Q: How can an antibody grip a site that sets lysines and arginines beside exposed backbone and hydrophobic side chains? The target is the PH domain of Xenopus tropicalis insulin receptor substrate 1.

Its sequence is: DIKKCGYLRKQKSMRKRYFVLRCPGTRGPARLEYYENEKKFRVAEGSGGPRGVLNLEEAFGVNKRSDAKKRHLLVIYTRDGGLGVSADGEEEQDEWYQAILEVQA

The starting antibody Fv is: VH: QVQLVQSGAEVKKPGASVKVSCKASGYTFDDYSINWMRQAPGQGLEWMGWIYPDSGRTTYADKFQGRVTFTLDTSISTAYMELSRLRSDDTAVYYCARTLGDYVNILHYWGQGTLVTVSS VL: DVVMTQSPLSLPVTLGQPASISCRSSQSLQVAPGHSALHWYLQKPGQSPQLLIYLVSIRYSGVPDRFSGSGSGTDFTLKISRVEAEDVGVYYCMQGLQDPLTFGQGTKLEIK

Backbone model:
Amino acid sequence: DIKKCGYLRKQKSMRKRYFVLRCPGTRGPARLEYYENEKKFRVAEGSGGPRGVLNLEEAFGVNKRSDAKKRHLLVIYTRDGGLGVSADGEEEQDEWYQAILEVQA
Amino acid sequence: QVQLVQSGAEVKKPGASVKVSCKASGYTFDDYSINWMRQAPGQGLEWMGWIYPDSGRTTYADKFQGRVTFTLDTSISTAYMELSRLRSDDTAVYYCARTLGDYVNILHYWGQGTLVTVSS
Amino acid sequence: DVVMTQSPLSLPVTLGQPASISCRSSQSLQVAPGHSALHWYLQKPGQSPQLLIYLVSIRYSGVPDRFSGSGSGTDFTLKISRVEAEDVGVYYCMQGLQDPLTFGQGTKLEIK
């Protein structure tokens, strides 16, 4: 089931992706999926899969960060190196941060 | 199986340029950064920078800024490192490596290395 | 830039004996409680570096359990409980926290 979705940028590539945060359950662990865009997400719900998936049960840290360019960064660390994203503002950064912590609980 | 295969050894004169290739296989090329390192004879490892194939974005270590260029040919899953205005102290083995994890920078998969010799 | 300092730089060891290599960073490598971006590589003679231990203490697949890593913050240690002939080579620590990525000077392990 979906906890939160929306656009974020991958930190290193700066590619804008449609992210989908899913609750743990019978369909899989707590996880963060991403798609090239929302249209691809809607199509993939019926027949495909996401472009990428991060298993949040493997995450050992989730950090909010700001850099010198005042980007609102969120980094999720896993044993496979994790995922970094940039939100458009502090409020969105906080909302994603809290949502991720909630699905990990 | 992830593999990174680099181009063969090169001998160059001072002032020339060299372009080393790194062909990747066994994974989705777009999703992981390619890092470049070098190792002078008898010396330690030195990071030169990275390129991220998804977007073509690069970061260069300050020492190499202005002399090194990373490029891609994504149709053949290949990254390139070009170093210009070569000097004798650029003699080294050059390595490409893909991360296992970018955000703590675990450099797991390494190419076999490319010896570049710069001599007059 | 984060400076990584290894000691010793030369480590002759008798077969079957333990070995210990120290790595110190000029600033904390911690990314989360109990986790630091410190990795160990082994470069055997004539080969590329290969990942040995990552995130301080996690052995990469296929690495024998005689290798162990420990430490936190700025001080890290790689231990080999019983050195074997195949362990010969140069060991590097590396910080993965921030650009530029930096390596220790290397520790050359040899059988004496």

A: It has to balance charge, hydrogen bonding and shape. All structures and binding effects here come from a model's predictions, not from measurement. Binder residues carry HC or LC for heavy or light chain, and unprefixed residues are the target's. Numbering is sequential along each chain, and the template is the best design so far.

Q: HC Asp31 forms a salt bridge with Arg51. What does HC Asp31→Tyr do?

A: The variant ranks about level with the start, which remains the template. The tyrosine lies against Arg51 and hydrogen-bonds to its backbone, perhaps making up for the lost charge pair.

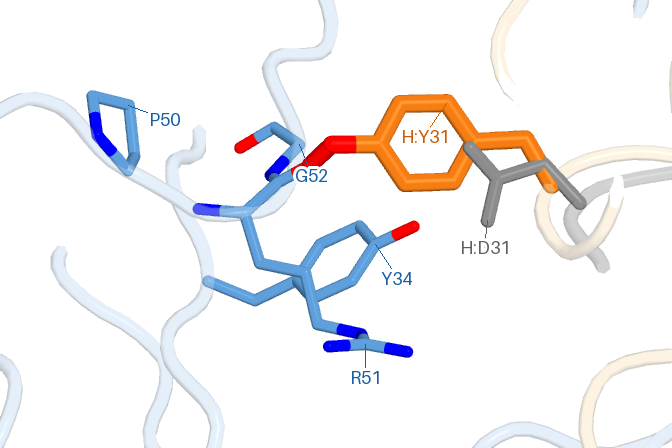
HC Asp31→Tyr beside Tyr34 and Arg51, with the old side chain gray, the new one orange and target residues blue. Throughout, dashed lines are the polar contacts of just the one model drawn; the description keeps to bonds found in a majority of the models.

Q: In the third heavy-chain loop, HC Asp102 touches Lys12, while HC Tyr103 meets Gln11, Val75, Leu83 and Gly84. What about HC Asp102→Glu + HC Tyr103→Val?

A: This pair is predicted to bind better and becomes the template. The glutamate adds a hydrogen bond to the Lys12 backbone. The valine sits among Val75, Tyr77, Gly82 and Leu83, pairing its backbone with that of Gly81. A smaller side chain may let the loop settle closer, though neither replacement is isolated.

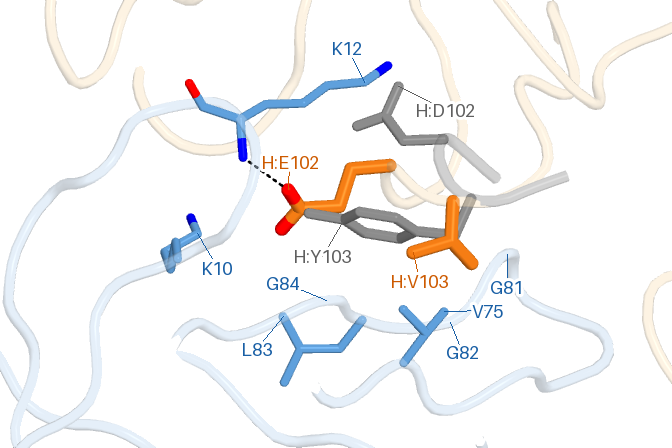
HC Asp102→Glu + HC Tyr103→Val, with Lys12, Val75, Gly81 and Leu83.

Q: Starting from those contacts, how does HC Glu102→Asp + HC Val103→Thr + LC Tyr60→Ala fare? LC Tyr60 has no lasting contact with the target.

A: It ranks higher, and all three replacements carry forward. HC Asp102 touches Leu83 and pairs backbones with Gly82. The threonine keeps the valine's contacts and adds a hydrogen bond to the Gly81 backbone, so a hydroxyl on a similar shape plausibly helps. LC Ala60 stays off the target, and its contribution is unknown.

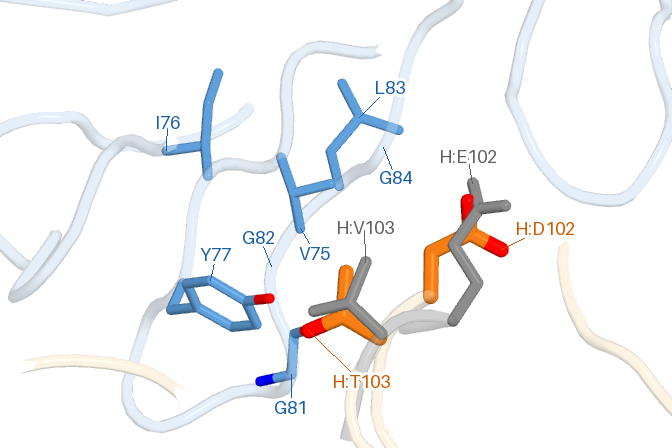
HC Glu102→Asp + HC Val103→Thr, with Tyr77, Gly81, Gly82 and Leu83.

Q: HC Asp31 still pairs with Arg51. What happens with HC Asp31→Asn?

A: Predicted binding is better, making this the template. The asparagine rests on Tyr34 and hydrogen-bonds to the Arg51 backbone, while HC Ser33 gains a bond to Lys12. A small neutral amide seems to fit here better than a carboxylate or a large ring.

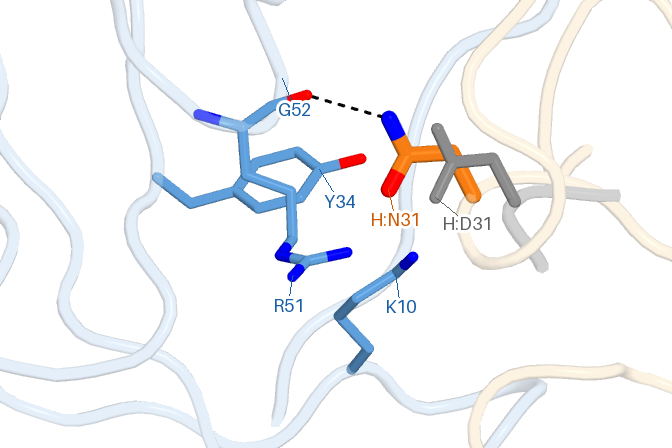
HC Asp31→Asn, with Lys10, Tyr34 and Arg51.

Q: HC Asp54 forms salt bridges with Lys10 and Arg17, HC Ser55 bonds to the Ser13 backbone, and HC Thr103 bonds to Gly81. What of HC Asp54→Glu + HC Ser55→Gly + HC Thr103→Asn?

A: That variant ranks far lower. The glutamate keeps the salt bridges, but the glycine loses Ser13, and the asparagine bonds to the Leu83 backbone instead of Gly81. Those lost hydrogen bonds are plausible causes.

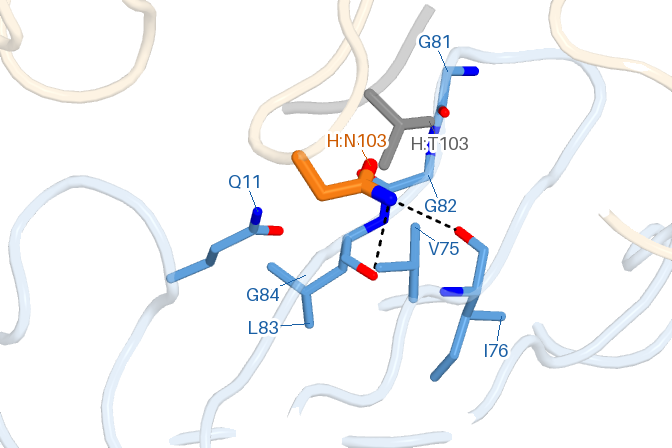
HC Thr103→Asn, with Val75, Gly81 and Leu83.

Q: HC Arg57 bonds to the backbone of Gln11 and Lys12, and LC Ala32 and LC Leu55 touch Phe60. How about HC Arg57→Lys + LC Ala32→Gly + LC Leu55→Phe?

A: It is predicted to bind much worse. The lysine retains contact with Met14 but loses the backbone bonds. The glycine only grazes Phe60, although the phenylalanine reaches Phe60 and Tyr77. Positive charge alone may not substitute for arginine's spread of hydrogen-bond donors.

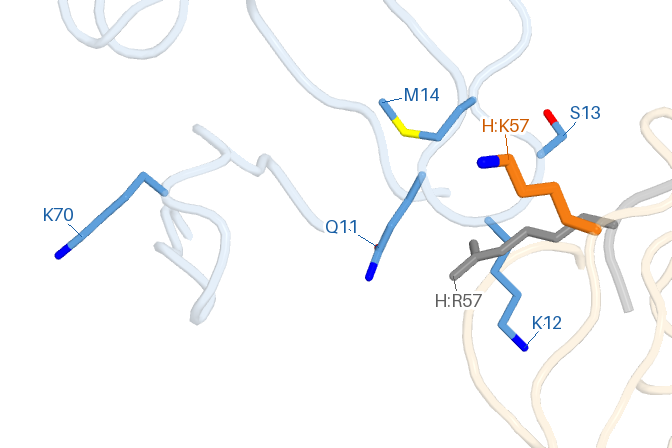
HC Arg57→Lys, with Gln11, Lys12 and Met14.

Q: HC Asp30 pairs with Arg51, HC Asn31 touches Tyr34 and Arg51, and HC Gly101 pairs backbones with Asp80. What follows from HC Asp30→Asn + HC Asn31→Asp + HC Gly101→Asn?

A: The result ranks lower than the template. HC Asn30 lets go of Arg51, HC Asp31 takes over the salt bridge, and HC Asn101 bonds to the backbone of Thr78 and Gly81. Undoing the favorable HC Asn31 probably accounts for part of the drop.

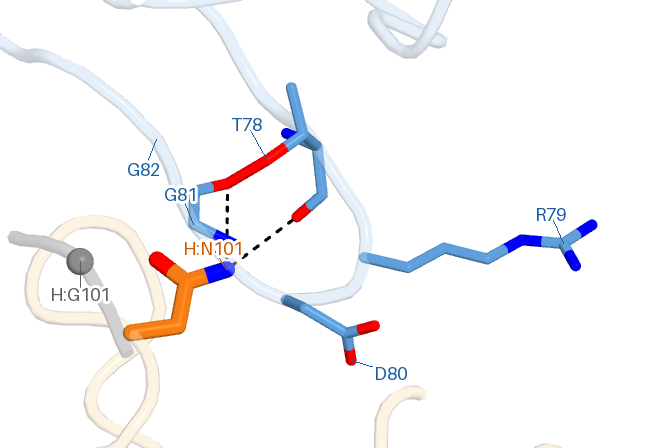
HC Gly101→Asn, with Thr78, Asp80 and Gly81.

Q: With HC Ser33 bonded to Lys12, HC Asp54 to Lys10 and Arg17, and LC Leu55 against Phe60, where does HC Ser33→Tyr + HC Asp54→Ser + LC Leu55→Phe rank?

A: Far lower. The tyrosine touches Lys12 without a hydrogen bond, the serine merely brushes Arg15, and the phenylalanine stays on Phe60. Taking an acid away from this basic cluster is a likely cost.

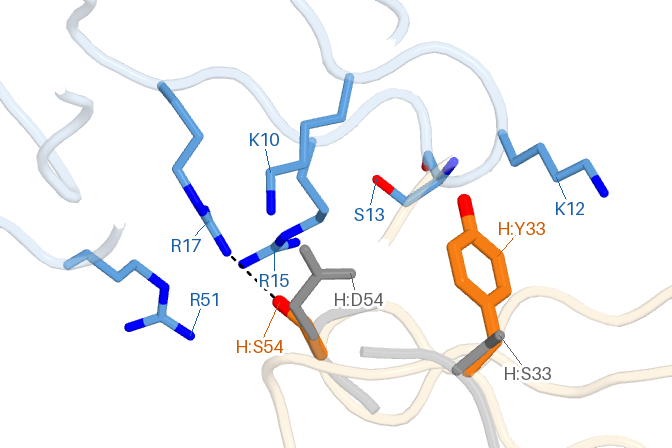
HC Ser33→Tyr + HC Asp54→Ser, with Lys10, Lys12, Arg15 and Arg17.

Q: HC Tyr52 bonds to Lys10, near the salt bridges of HC Asp54 and the backbone bonds of HC Arg57. What does HC Tyr52→Arg + HC Asp54→Arg + HC Arg57→Lys give?

A: Binding is predicted to be much worse, and the antibody's placement is too uncertain to describe contacts. Repulsion between the added arginines and the basic surface is a reasonable inference.

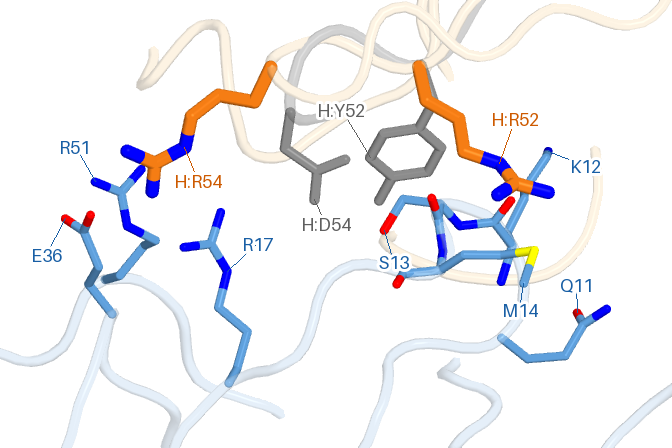
HC Tyr52→Arg + HC Asp54→Arg, laid onto the template's pose near Lys12, Arg17 and Arg51.

Q: HC Tyr52 also lies against Lys12 and Ser13, whereas HC Leu100 only skims Arg79 and Asp80. And HC Tyr52→Phe + HC Leu100→Asp?

A: This one ranks lower. The ring keeps its packing but has no hydroxyl for Lys10. The aspartate hardly engages the target, and HC Gly101 loses its bond to Asp80. Either the missing hydroxyl or an acid near Asp80 could be responsible.

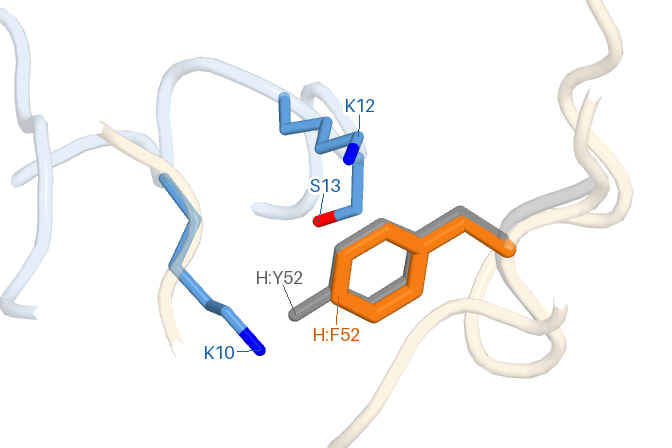
HC Tyr52→Phe, with Lys10, Lys12 and Ser13.

Q: HC Asp102 and HC Thr103 run along Gly81 to Leu83, and HC Asn105 bonds to Lys12. How does HC Asp102→Glu + HC Thr103→Asn + HC Asn105→Ser compare?

A: It is predicted to bind worse. The glutamate reaches Lys10 and Tyr34, and the serine still bonds to Lys12, but HC Asn103 leaves Tyr77 and Gly81 for Gln11. The new contacts apparently fail to repay that shift.

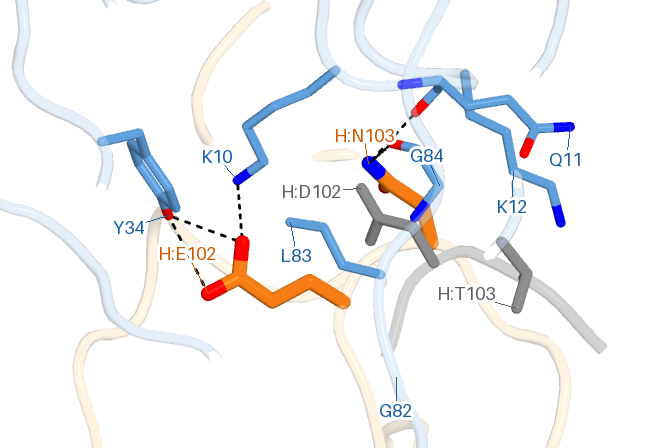
HC Asp102→Glu + HC Thr103→Asn near Lys10, Gln11 and Tyr34, with the template laid onto the new pose.

Q: HC Asp30 pairs with Arg51, HC Asp54 with Lys10 and Arg17, and HC Gly101 with the Asp80 backbone. What about HC Asp30→Trp + HC Asp54→Tyr + HC Gly101→Lys?

A: The variant ranks far lower, and no reliable arrangement of the complex emerges. Losing both acids while adding bulk and positive charge probably suits this basic site poorly.

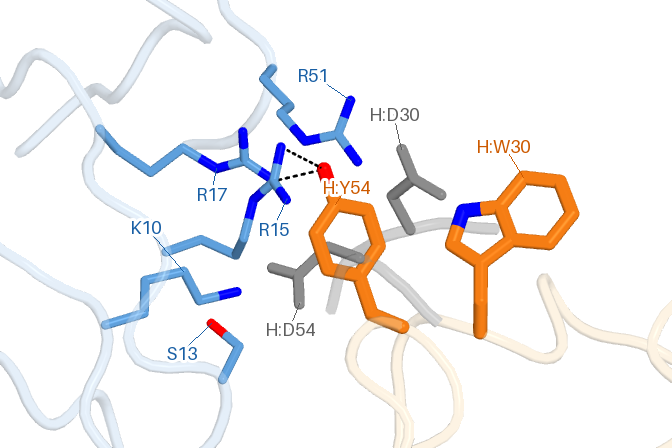
HC Asp30→Trp + HC Asp54→Tyr, with Lys10, Arg17 and Arg51.

Q: HC Thr103 holds Gly81 and touches Tyr77, while LC Gly96 has no consistent partner on the target. What is the effect of HC Thr103→Asn + LC Gly96→Ala?

A: Much worse binding is predicted. The asparagine turns to Gln11 and Gly84, giving up Gly81, and HC Gly101 releases Asp80. This suggests that asparagine unseats the loop, though an indirect effect of LC Ala96 remains possible.

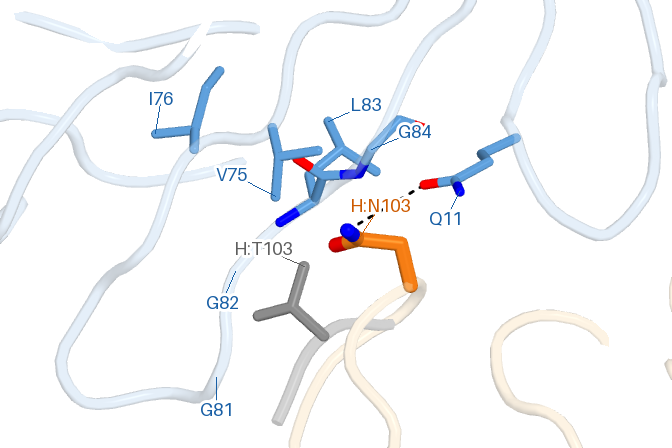
HC Thr103→Asn, with Gln11, Gly81 and Gly84.

Q: HC Asn31 meets Tyr34, HC Asp54 the basic cluster, and HC Arg57 the backbone of Gln11 and Lys12. Where does HC Asn31→Asp + HC Asp54→Asn + HC Arg57→Thr land?

A: It ranks far below the template. HC Asp31 pairs with Arg51, HC Asn54 keeps only a backbone hydrogen bond to Arg15, and the threonine scarcely reaches Lys12 and Ser13. Each replacement may share in the decline.

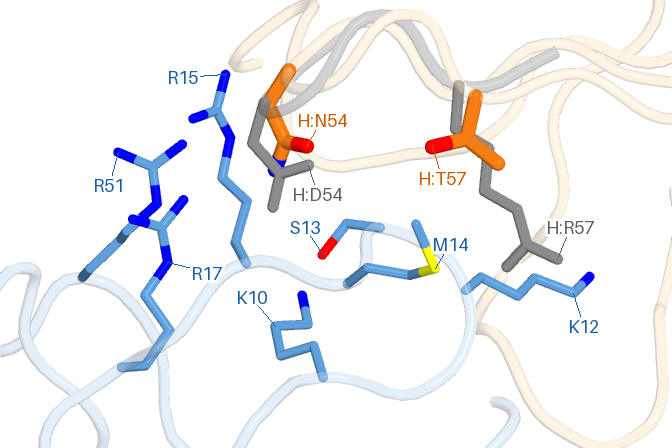
HC Asp54→Asn + HC Arg57→Thr, with Lys10, Lys12, Arg15 and Arg17.

Q: Besides its salt bridges, HC Asp54 bonds to Ser13 and Arg15, and LC His35 rests on Phe60. What does HC Asp54→Glu + LC His35→Phe do?

A: Predicted binding is essentially unchanged, so the template stays. The glutamate preserves those salt bridges and hydrogen bonds, and the phenylalanine still meets Phe60. Charge seems to matter more than length at HC position 54, which points to the accompanying replacements in the earlier HC Glu54 variant.

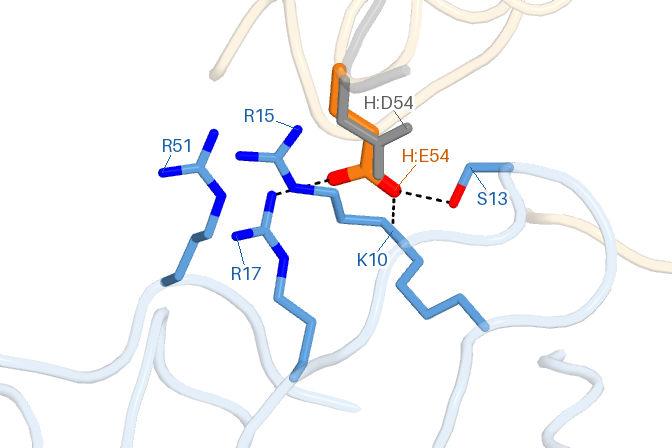
HC Asp54→Glu, with Lys10, Ser13, Arg15 and Arg17.

Q: Which design ranks highest overall?

A: The one carrying HC Asp31→Asn + HC Tyr103→Thr + LC Tyr60→Ala. It is predicted to bind far better than the start, with a confidently modelled interface.

Its sequence is: VH: QVQLVQSGAEVKKPGASVKVSCKASGYTFDNYSINWMRQAPGQGLEWMGWIYPDSGRTTYADKFQGRVTFTLDTSISTAYMELSRLRSDDTAVYYCARTLGDTVNILHYWGQGTLVTVSS VL: DVVMTQSPLSLPVTLGQPASISCRSSQSLQVAPGHSALHWYLQKPGQSPQLLIYLVSIRASGVPDRFSGSGSGTDFTLKISRVEAEDVGVYYCMQGLQDPLTFGQGTKLEIK

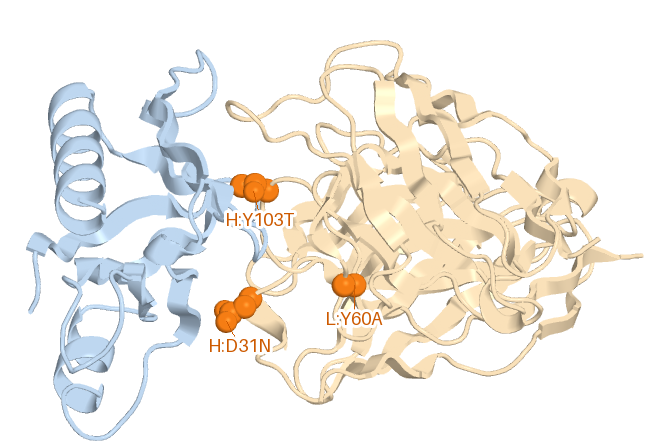
The final complex, with the target pale blue, the binder pale orange and side chains that differ from the start as orange spheres.

Q: What does this target want from a binder?

A: The predictions favor an acid at HC position 54 facing Lys10 and Arg17, with HC Asp30 paired to Arg51 and neutral HC Asn31 against Tyr34. HC Ser33, HC Tyr52, HC Ser55 and HC Arg57 supply hydrogen bonds along Lys10 to Ser13. A small branched residue at HC position 103, preferably threonine, appears to help its loop follow the backbone from Asp80 to Gly82. LC Val31, LC Ala32, LC Leu55 and a ring at LC position 35 cover Phe60.

They disfavor neutral or positive residues at HC position 54, asparagine at HC position 103, and shorter substitutes for HC Arg57. Only the gain from HC Asn31 is isolated by a single replacement, so the other preferences are inferred from combinations.